Computed Variants of a Nanobody Against a Bacterial Class II Glutamine Amidotransferase

Target, a class II glutamine amidotransferase from Bacteria: MENHHPDAAGLKTLYKSLFASVAQMLNQYPGEYNFLLSNGQLLFAFTNHRQFMVMRGRSQMEGALFLTTLERGLSRDKWRRVAKATSRQGLLLAISGNDIILQEPL

Starting nanobody, the first reference: QVQLQESGGGLVQAGGSLRLSCKASGITLSRALTTWYRQAPGKERELVALIAFGNGTYTVDSVKGRFTISRDNVQNTVYLEMNNLKPEDTAVYYCNAFTFETLKDYWGQGTQVTVSS

Predicted complex (target, then binder):
């Protein structure tokens, strides 16, 4: 699987435009959100009320990124928290290929 | 009042090193996308490196391996460590910060880096 990281200018543009759009959505339509969004190049994951958990695949799934918001029952020697939830409006992740390249509290 | 203050520029011989600092007040850089730009005479301002919340960093190919961006959250300061400097690195270097809280870009006034051959 190829790793599709945007260059630095692309990351800056994406950061500004996407964050502004998500912030406006949350302000207009308050609520609990847990969603995925794709722009064709990157995958984004957002939650404002859960905890992102990640694991790296092994064996036949070597290198794969597993991502869930289900924390209960997970093996803690394999799964790690991505970032602490804050009291803000949520956490947005940007994912390129198998890597989380941005982790942004909203 | 948001303020960004660059420092650490100066005159250095080719092959030398400098460390630029961008100290912030009025915003928290650990919650910002912080970017170093540079502008050489007669050229457009160009992005050099960035650092985001998750400590993810990115540098352009022309300085990869020579420049390193980092952040000190206690001092609320972002650094650009520049090694093996070349005359083509001569420029005014600017710090920029963008935060979700304000959705605005904040700019410092720049610091001059001059690399002599």
């Amino acid at each position: 699987m190829e790793n599709h990281h945007p260059d630095a200018a692309g990351l800056k543009t994406l950061y500004k435009s996407l964050f502004a759009s998500v912030a406006q959505m949350l302000n207009q339509y308050p609520g609990e959100y847990n969603f995925l969004l794709s722009n064709g190049q990157l995958l984004f994951a957002f939650t404002n009320h859960r905890q992102f958990m990640v694991m790296r695949g092994r064996s036949q799934m070597e290198g794969a990124l597993f991502l869930t918001t289900l924390e209960r029952g997970l093996s803690r020697d394999k799964w790690r928290r991505v970032a602490k939830a804050t009291s803000r409006q949520g956490l947005l992740l940007a994912i390129s290929g198998n890597d989380i390249i941005l982790q942004e509290p909203l | 009042q948001v303020q960004l203050q660059e420092s650490g520029g100066g005159l250095v011989q080719a092959g030398g090193s400098l460390r630029l600092s961008c100290k912030a007040s009025g915003i928290t850089l650990s919650r910002a996308l912080t970017t170093w730009y540079r502008q050489a005479p007669g050229k457009e301002r160009e992005l050099v490196a960035l650092i985001a919340f998750g400590n993810g960093t990115y540098t352009v190919d022309s300085v990869k391996g020579r420049f390193t961006i980092s952040r000190d959250n206690v001092q609320n300061t972002v650094y650009l460590e520049m090694n093996n400097l070349k005359p083509e690195d001569t420029a005014v270097y600017y710090c920029n910060a963008f935060t979700f809280e304000t959705l605005k870009d904040y700019w410092g006034q720049g610091t001059q880096v001059t690399v002599s051959s």

The structures and binding outcomes described here are all computed from predicted interfaces, and none has been measured. Residues are numbered sequentially along each chain.

Trial 1. Three mutations fall in CDR1 (A32F, L33M, T35I) and one in CDR3 (D105E). In the reference, L33 packs against target K12 and Y15, T35 hydrogen-bonds to K12, and D105 forms a salt bridge with target K16; A32 has no lasting contact. For the binder in complex with the target, the combined variant is predicted to be an affinity-reducing change, and the reference stands. The model gives no reliable placement for the new side chains. Isoleucine's side chain cannot hydrogen-bond, so T35I may cost the link to K12, but the four mutations cannot be separated.

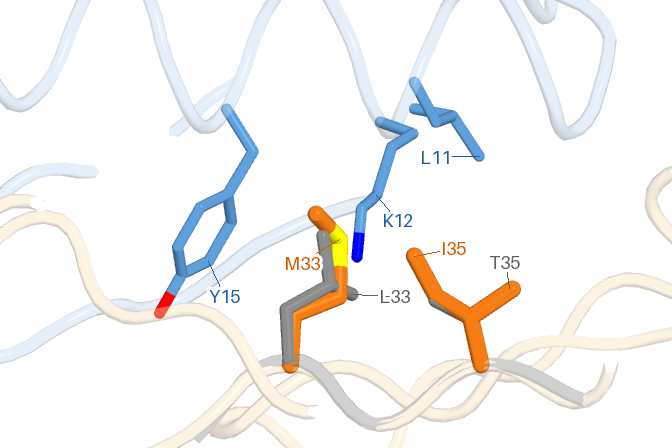
Close-up of L33M and T35I laid onto the reference pose, with the old side chains gray, the new ones orange and target residues L11, K12 and Y15 blue. In every panel, a dashed line is a polar contact in that particular model; the discussion ignores those that don't recur across predictions.

Trial 2. The mutations are T35S in CDR1, Y58E in CDR2, and F100G and D105Y in CDR3. T35 hydrogen-bonds to target K12, Y58 packs on A8 and L11, F100 covers F19 and A23, and D105 pairs with K16. With these four mutations, the predicted affinity of the binder for the target falls, and the reference is kept. The new contacts are not resolved with any confidence. Glycine has no side chain to cover F19 and A23, and tyrosine brings no charge to K16; either loss could contribute.

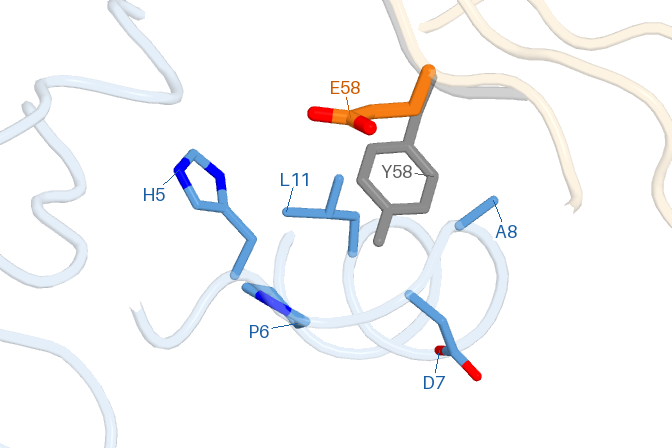
Close-up of Y58E laid onto the reference pose, with target residues H5, P6, D7, A8 and L11.

Trial 3. A single mutation, N96W, replaces a CDR3 asparagine that hydrogen-bonds to target K12. Its predicted effect on binding is unfavorable, and the reference is unchanged. How the tryptophan would sit is left uncertain. Tryptophan is much larger and mostly nonpolar, so it probably makes a poor substitute for a small polar partner of K12.

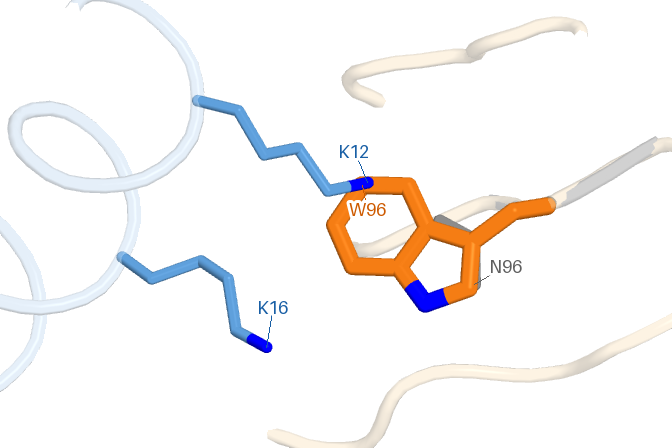
Close-up of N96W laid onto the reference pose, with target residues K12 and K16.

Trial 4. The mutations are A32I in CDR1, A52K in CDR2, and F98D and F100L in CDR3. A32 has no steady contact, A52 only grazes target L102 and E104, F98 packs on K16, and F100 packs on F19 and A23. With the four in place, binding is predicted to fall, so none is carried forward. No trustworthy contacts emerge for the replacements. Aspartate offers K16 an opposite charge but gives up the aromatic ring, which may matter more here; the other three mutations could equally be to blame.

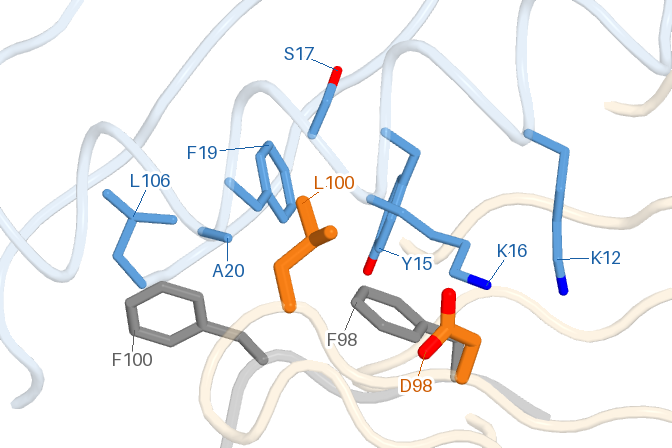
Close-up of F100L and F98D laid onto the reference pose, with target residues K12, Y15, K16, S17, F19, A20 and L106.

Trial 5. F98L is made alone, at the CDR3 position that packs on target K16. For the F98L variant, the predicted binding affinity declines, and F98 stays in the reference. The leucine's own contacts cannot be read from the model. Leucine keeps the nonpolar character but lacks the ring, which suggests that aromaticity helps beside this lysine.

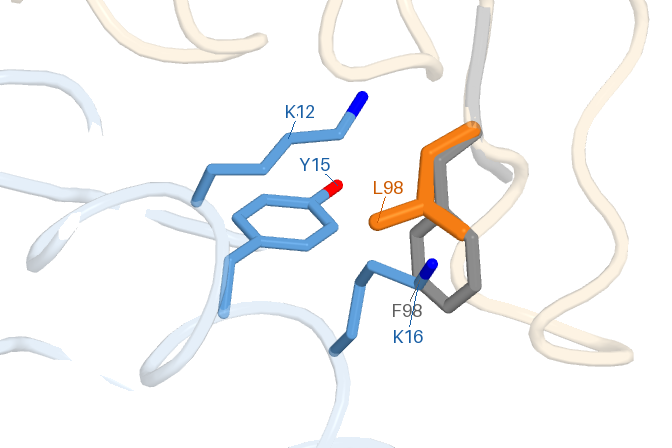
Close-up of F98L laid onto the reference pose, with target residues K12, Y15 and K16.

Trial 6. Three mutations lie in CDR2 (F53M, G56M, Y58H) and one in CDR3 (L103G). F53 packs on target Q103, E104 and P105, and its backbone hydrogen-bonds to E104. Y58 packs on A8 and L11, L103 packs on A20, and G56 has no steady contact. The variant looks, by prediction, like a better binder than the reference, and all four mutations are carried forward. M53 packs on Y15 and P105, with backbone hydrogen bonds to Y15 and E104; M56 reaches L11 and L102; H58 packs on D7 and A8; G103 touches nothing steadily. Elsewhere, R31's side chain gains a hydrogen bond to the backbone of P105, G54's backbone gains one to E104, and F100 also reaches A20. The new nonpolar contact at position 56 is a plausible contributor, though the gain belongs to the set.

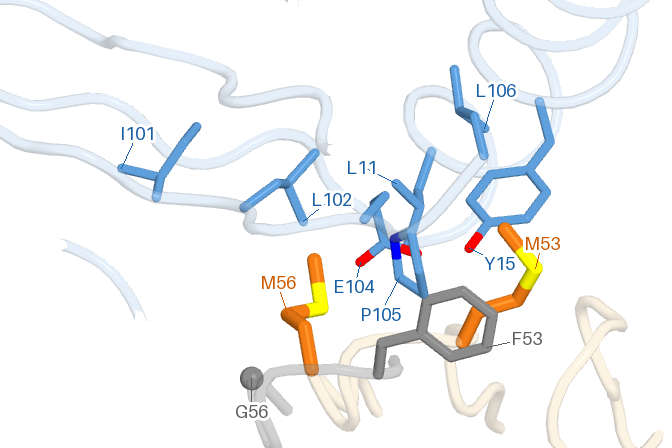
Close-up of F53M and G56M, with target residues L11, Y15, I101, L102, E104, P105 and L106.

Trial 7. L33V in CDR1 is paired with A52Y in CDR2. In the new reference, L33 packs on target K12 and Y15, and A52 packs on Y15. For the binder in complex with the target, the pair is predicted to be a strongly affinity-reducing change, and the reference stands. Neither new side chain is placed reliably. Tyrosine is far bulkier than alanine and may crowd the interface, but the contribution of L33V is not isolated.

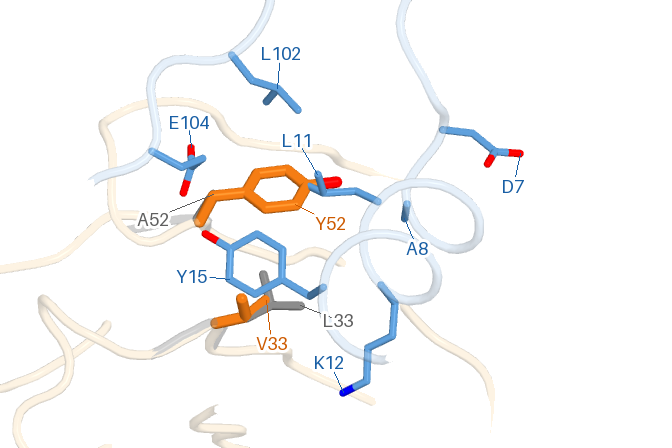
Close-up of A52Y and L33V laid onto the reference pose, with target residues D7, A8, L11, K12, Y15, L102 and E104.

Trial 8. L50V stands alone, at a CDR2 position packed on target A8 and L11. With L50V, the predicted affinity of the binder for the target falls far, and L50 is retained. The valine's contacts remain unclear. Valine is also nonpolar but smaller, so it may fill the space beside A8 and L11 less well.

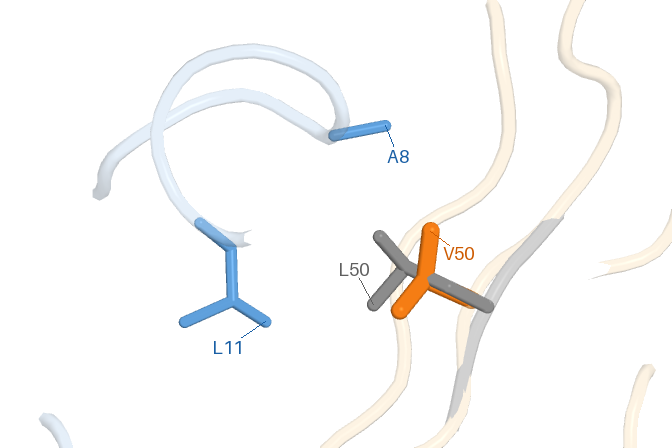
Close-up of L50V laid onto the reference pose, with target residues A8 and L11.

Trial 9. Two CDR1 mutations are made, L33N and T35D. L33 packs on target K12 and Y15, while T35 makes only slight contact with K12. The predicted effect on binding is strongly unfavorable, and neither is kept. The resulting contacts are too uncertain to describe. Asparagine puts a polar group where a nonpolar one packs, a likely cost that T35D's opposite charge to K12 evidently does not offset.

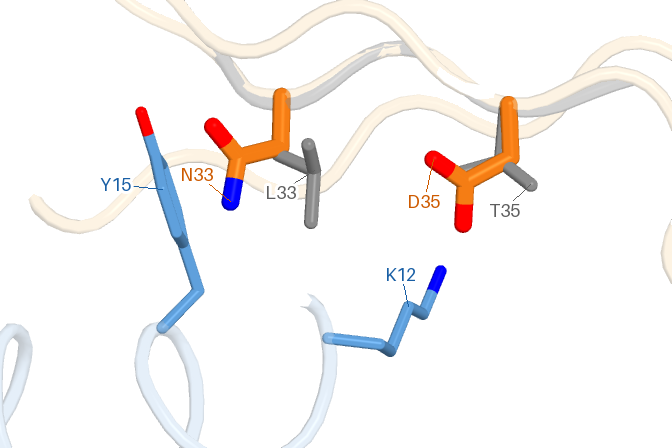
Close-up of L33N and T35D laid onto the reference pose, with target residues K12 and Y15.

Trial 10. The mutations are R31F and L33E in CDR1, and L50T and H58Y in CDR2. R31's side chain hydrogen-bonds to the backbone of target P105, L33 packs on K12 and Y15, L50 on A8 and L11, and H58 on D7 and A8. With all four in place, binding is predicted to fall steeply, and the reference is unchanged. The model does not settle where the new groups go. Phenylalanine's side chain cannot replace arginine's hydrogen bond, and two leucines become polar; the share of each is unknown.

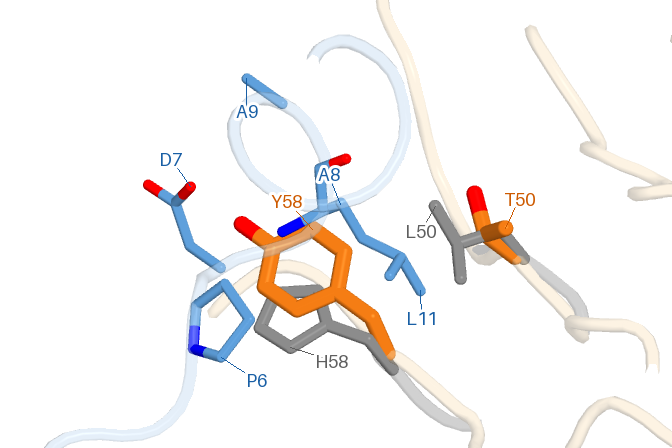
Close-up of H58Y and L50T laid onto the reference pose, with target residues P6, D7, A8, A9 and L11.

Trial 11. M56I changes one CDR2 residue, which packs on target L11 and L102. For the M56I variant, the predicted binding affinity improves, and I56 enters the reference. I56 packs on I101, L102 and Q103, while M53 loses its packing on Y15. Isoleucine is nonpolar like methionine but branched and stiffer, which may suit this strand.

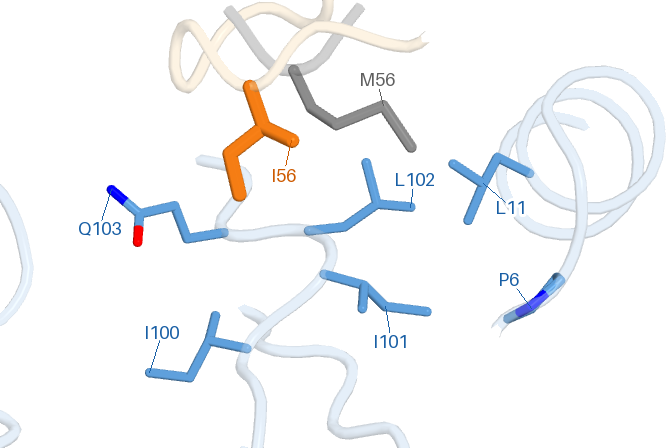
Close-up of M56I, with target residues P6, L11, I100, I101, L102 and Q103.

Trial 12. L33R is tested alone in CDR1, where L33 packs on target K12 and Y15. The L33R variant looks, by prediction, like a far worse binder than the reference, so L33 remains. The arginine has no dependable placement. Its positive charge would lie near K12, also positive, and repulsion is a likely reason.

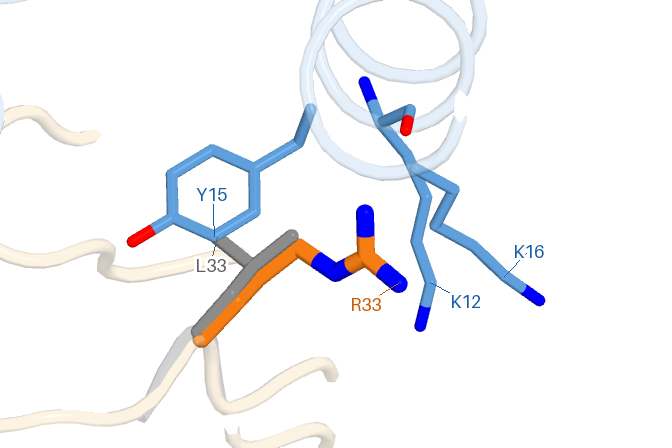
Close-up of L33R laid onto the reference pose, with target residues K12, Y15 and K16.

Trial 13. A52Y in CDR2 is combined with F98L in CDR3. A52 lightly touches target Y15, L102 and E104, and F98 packs on Y15 and K16. For the binder in complex with the target, the pair is predicted to be a strongly affinity-reducing change, and it is dropped. No firm contacts can be assigned to either residue. The lost ring at position 98 probably contributes, as F98L alone is also predicted to weaken the starting design.

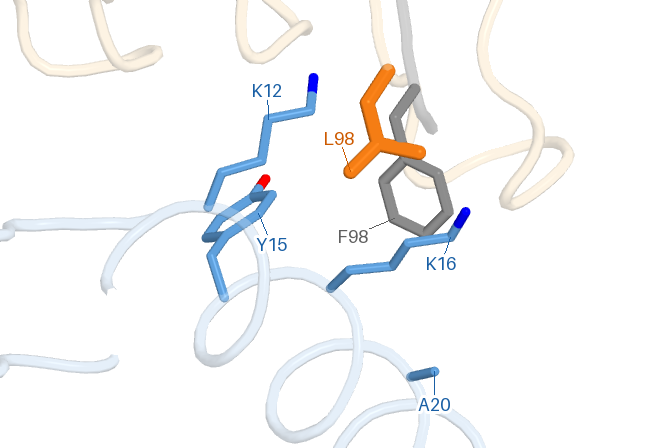
Close-up of F98L, with target residues K12, Y15, K16 and A20.

Trial 14. Two neighboring CDR3 residues change, T99S and F100V. T99 has no steady contact, whereas F100 packs on target Y15, F19, A20, A23 and L106. With T99S and F100V, the predicted affinity of the binder for the target rises, and both are carried forward. V100 keeps Y15, F19, A20 and A23 but loses L106; S99 still touches nothing steadily. M53 regains its packing and backbone hydrogen bond to Y15, while I56 loses I101 and Q103, and H58 loses L11. The smaller valine evidently still suits this nonpolar patch, but the mixed contacts do not fully explain the gain.

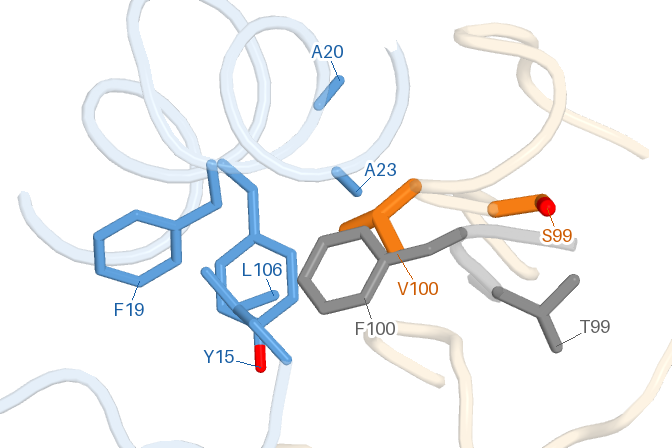
Close-up of F100V and T99S, with target residues Y15, F19, A20, A23 and L106.

Trial 15. The mutations are G54M in CDR2, and N96K, F98A and D105E in CDR3. G54's backbone hydrogen-bonds to target E104, N96 makes slight contact with K12, F98 packs on Y15, K16 and A20, and D105 pairs with K16. The predicted effect on binding is strongly unfavorable, and the reference stands. The altered contacts cannot be modelled with assurance. Alanine removes the ring at position 98, and lysine brings a like charge toward K12; both are plausible costs within an unseparated set.

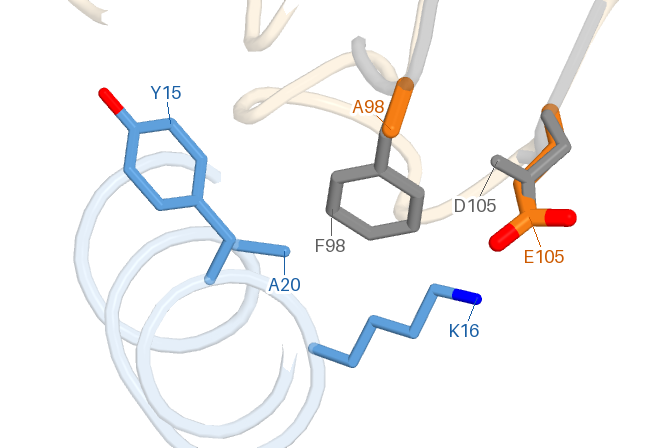
Close-up of F98A and D105E laid onto the reference pose, with target residues Y15, K16 and A20.

Trial 16. I56R in CDR2 joins F98W, V100I and E101L in CDR3. I56 packs on target H5 and L102, F98 on Y15, K16 and A20, and V100 on Y15, F19, A20 and A23; E101 only brushes Q24. With the four in place, binding is predicted to fall steeply, and none is kept. R56's side chain hydrogen-bonds to the backbone of I101 and still packs on L102. W98 keeps all three of F98's contacts, I100 keeps only F19 and A23, L101 has none, and T35 loses its packing on K12. The reduced contact at position 100 may contribute, but no single cause is isolated.

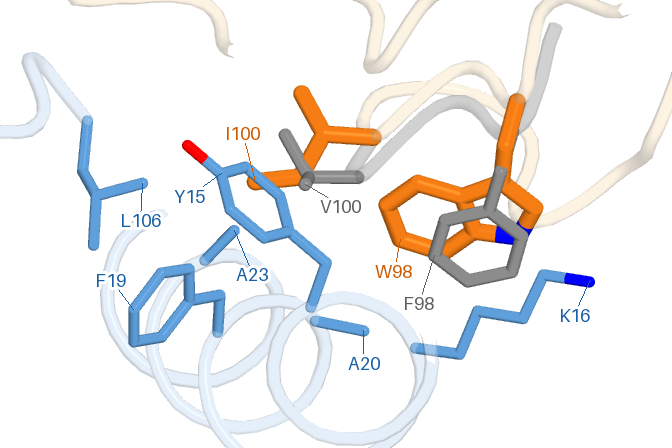
Close-up of V100I and F98W, with target residues Y15, K16, F19, A20, A23 and L106.

Trial 17. L33I in CDR1 is paired with T102I in CDR3. L33 packs on target K12 and Y15, and T102 barely meets Q24. For this variant, the predicted binding affinity declines sharply, and the reference is kept. The new contacts are not established. Isoleucine matches leucine in size and polarity but branches differently, so side-chain shape may matter; the contacts do not explain so large a drop.

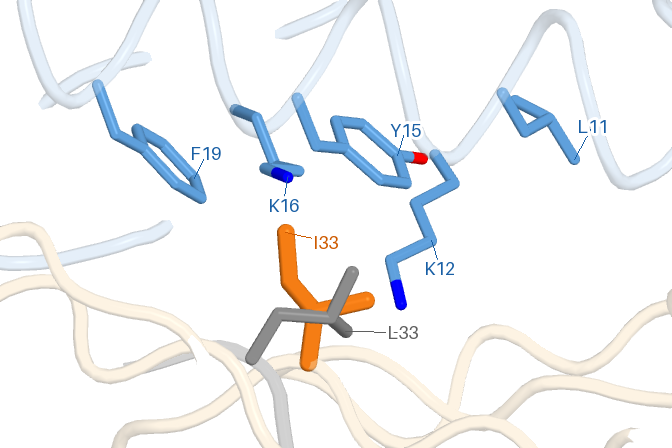
Close-up of L33I, with target residues L11, K12, Y15, K16 and F19.

Trial 18. The mutations are L33Y in CDR1 and G54N in CDR2. L33 packs on target K12 and Y15, and G54's backbone hydrogen-bonds to E104. The variant looks, by prediction, like a far worse binder than the reference, which stays as it is. Neither residue receives a secure placement. Both replacements are larger than the originals, so crowding is a reasonable inference, though not one that can be assigned to either position.

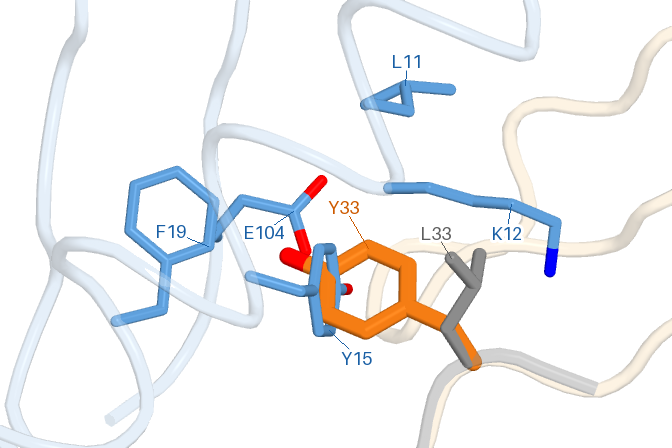
Close-up of L33Y laid onto the reference pose, with target residues L11, K12, Y15, F19 and E104.

Trial 19. R31Y in CDR1 is combined with D105E in CDR3. R31's side chain hydrogen-bonds to the backbone of target P105 and packs on L106, while D105 forms the salt bridge with K16. For the binder in complex with the target, the pair is predicted to be a strongly affinity-reducing change, and the reference is retained. The replacements' contacts stay unresolved. Glutamate keeps the negative charge but is longer, and tyrosine lacks arginine's charge; the trial does not show which matters more.

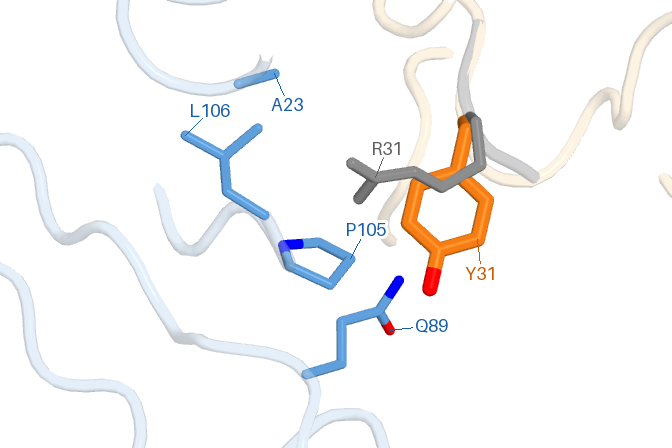
Close-up of R31Y laid onto the reference pose, with target residues A23, Q89, P105 and L106.

The overall best design is the variant from trial 14. It differs from the start by F53M, G56I, Y58H, T99S, F100V and L103G, and is predicted to bind far better, through an interface modelled with moderate confidence.

Final design: QVQLQESGGGLVQAGGSLRLSCKASGITLSRALTTWYRQAPGKERELVALIAMGNITHTVDSVKGRFTISRDNVQNTVYLEMNNLKPEDTAVYYCNAFSVETGKDYWGQGTQVTVSS

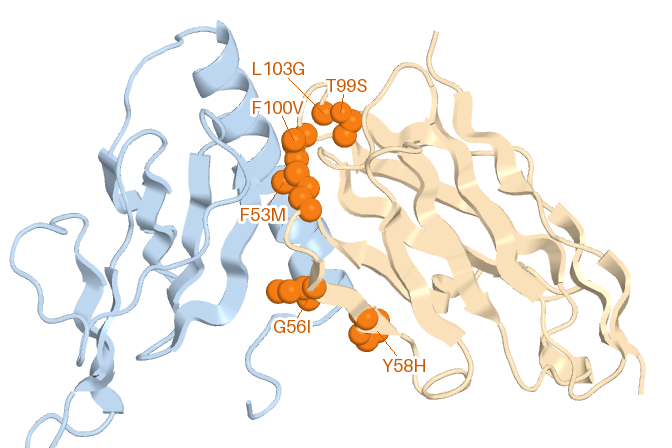
The whole final complex, with the target pale blue, the binder pale orange, and the side chains that differ from the start shown as orange spheres.

What this target wants from a binder, as far as the predictions show, is a nonpolar surface with a few well-placed polar contacts. They favor leucine at position 33, against target K12 and Y15: all seven replacements accompany a decline, although only arginine is tested alone. Leucine is also favored at position 50, beside A8 and L11, where even valine alone is costly. At position 98, phenylalanine suits Y15, K16 and A20, and leucine alone is worse.

Position 56 favors a nonpolar side chain near L102, and the step from methionine to isoleucine is an isolated gain. Position 100 appears to favor valine over the helix residues Y15, F19, A20 and A23, but every change there comes in company. The same doubt covers the gains with M53 and H58.

Among the polar contacts, N96 should not become tryptophan. Keeping D105 opposite K16, T35 near K12 and R31 at the backbone of P105 is the cautious choice, since every trial that changes them declines, always alongside other mutations. The small residues A52 and G54 call for similar care with larger replacements. Above all, the predictions advise against positive charge at position 33 beside K12, and against trimming the nonpolar side chains at positions 50 and 98.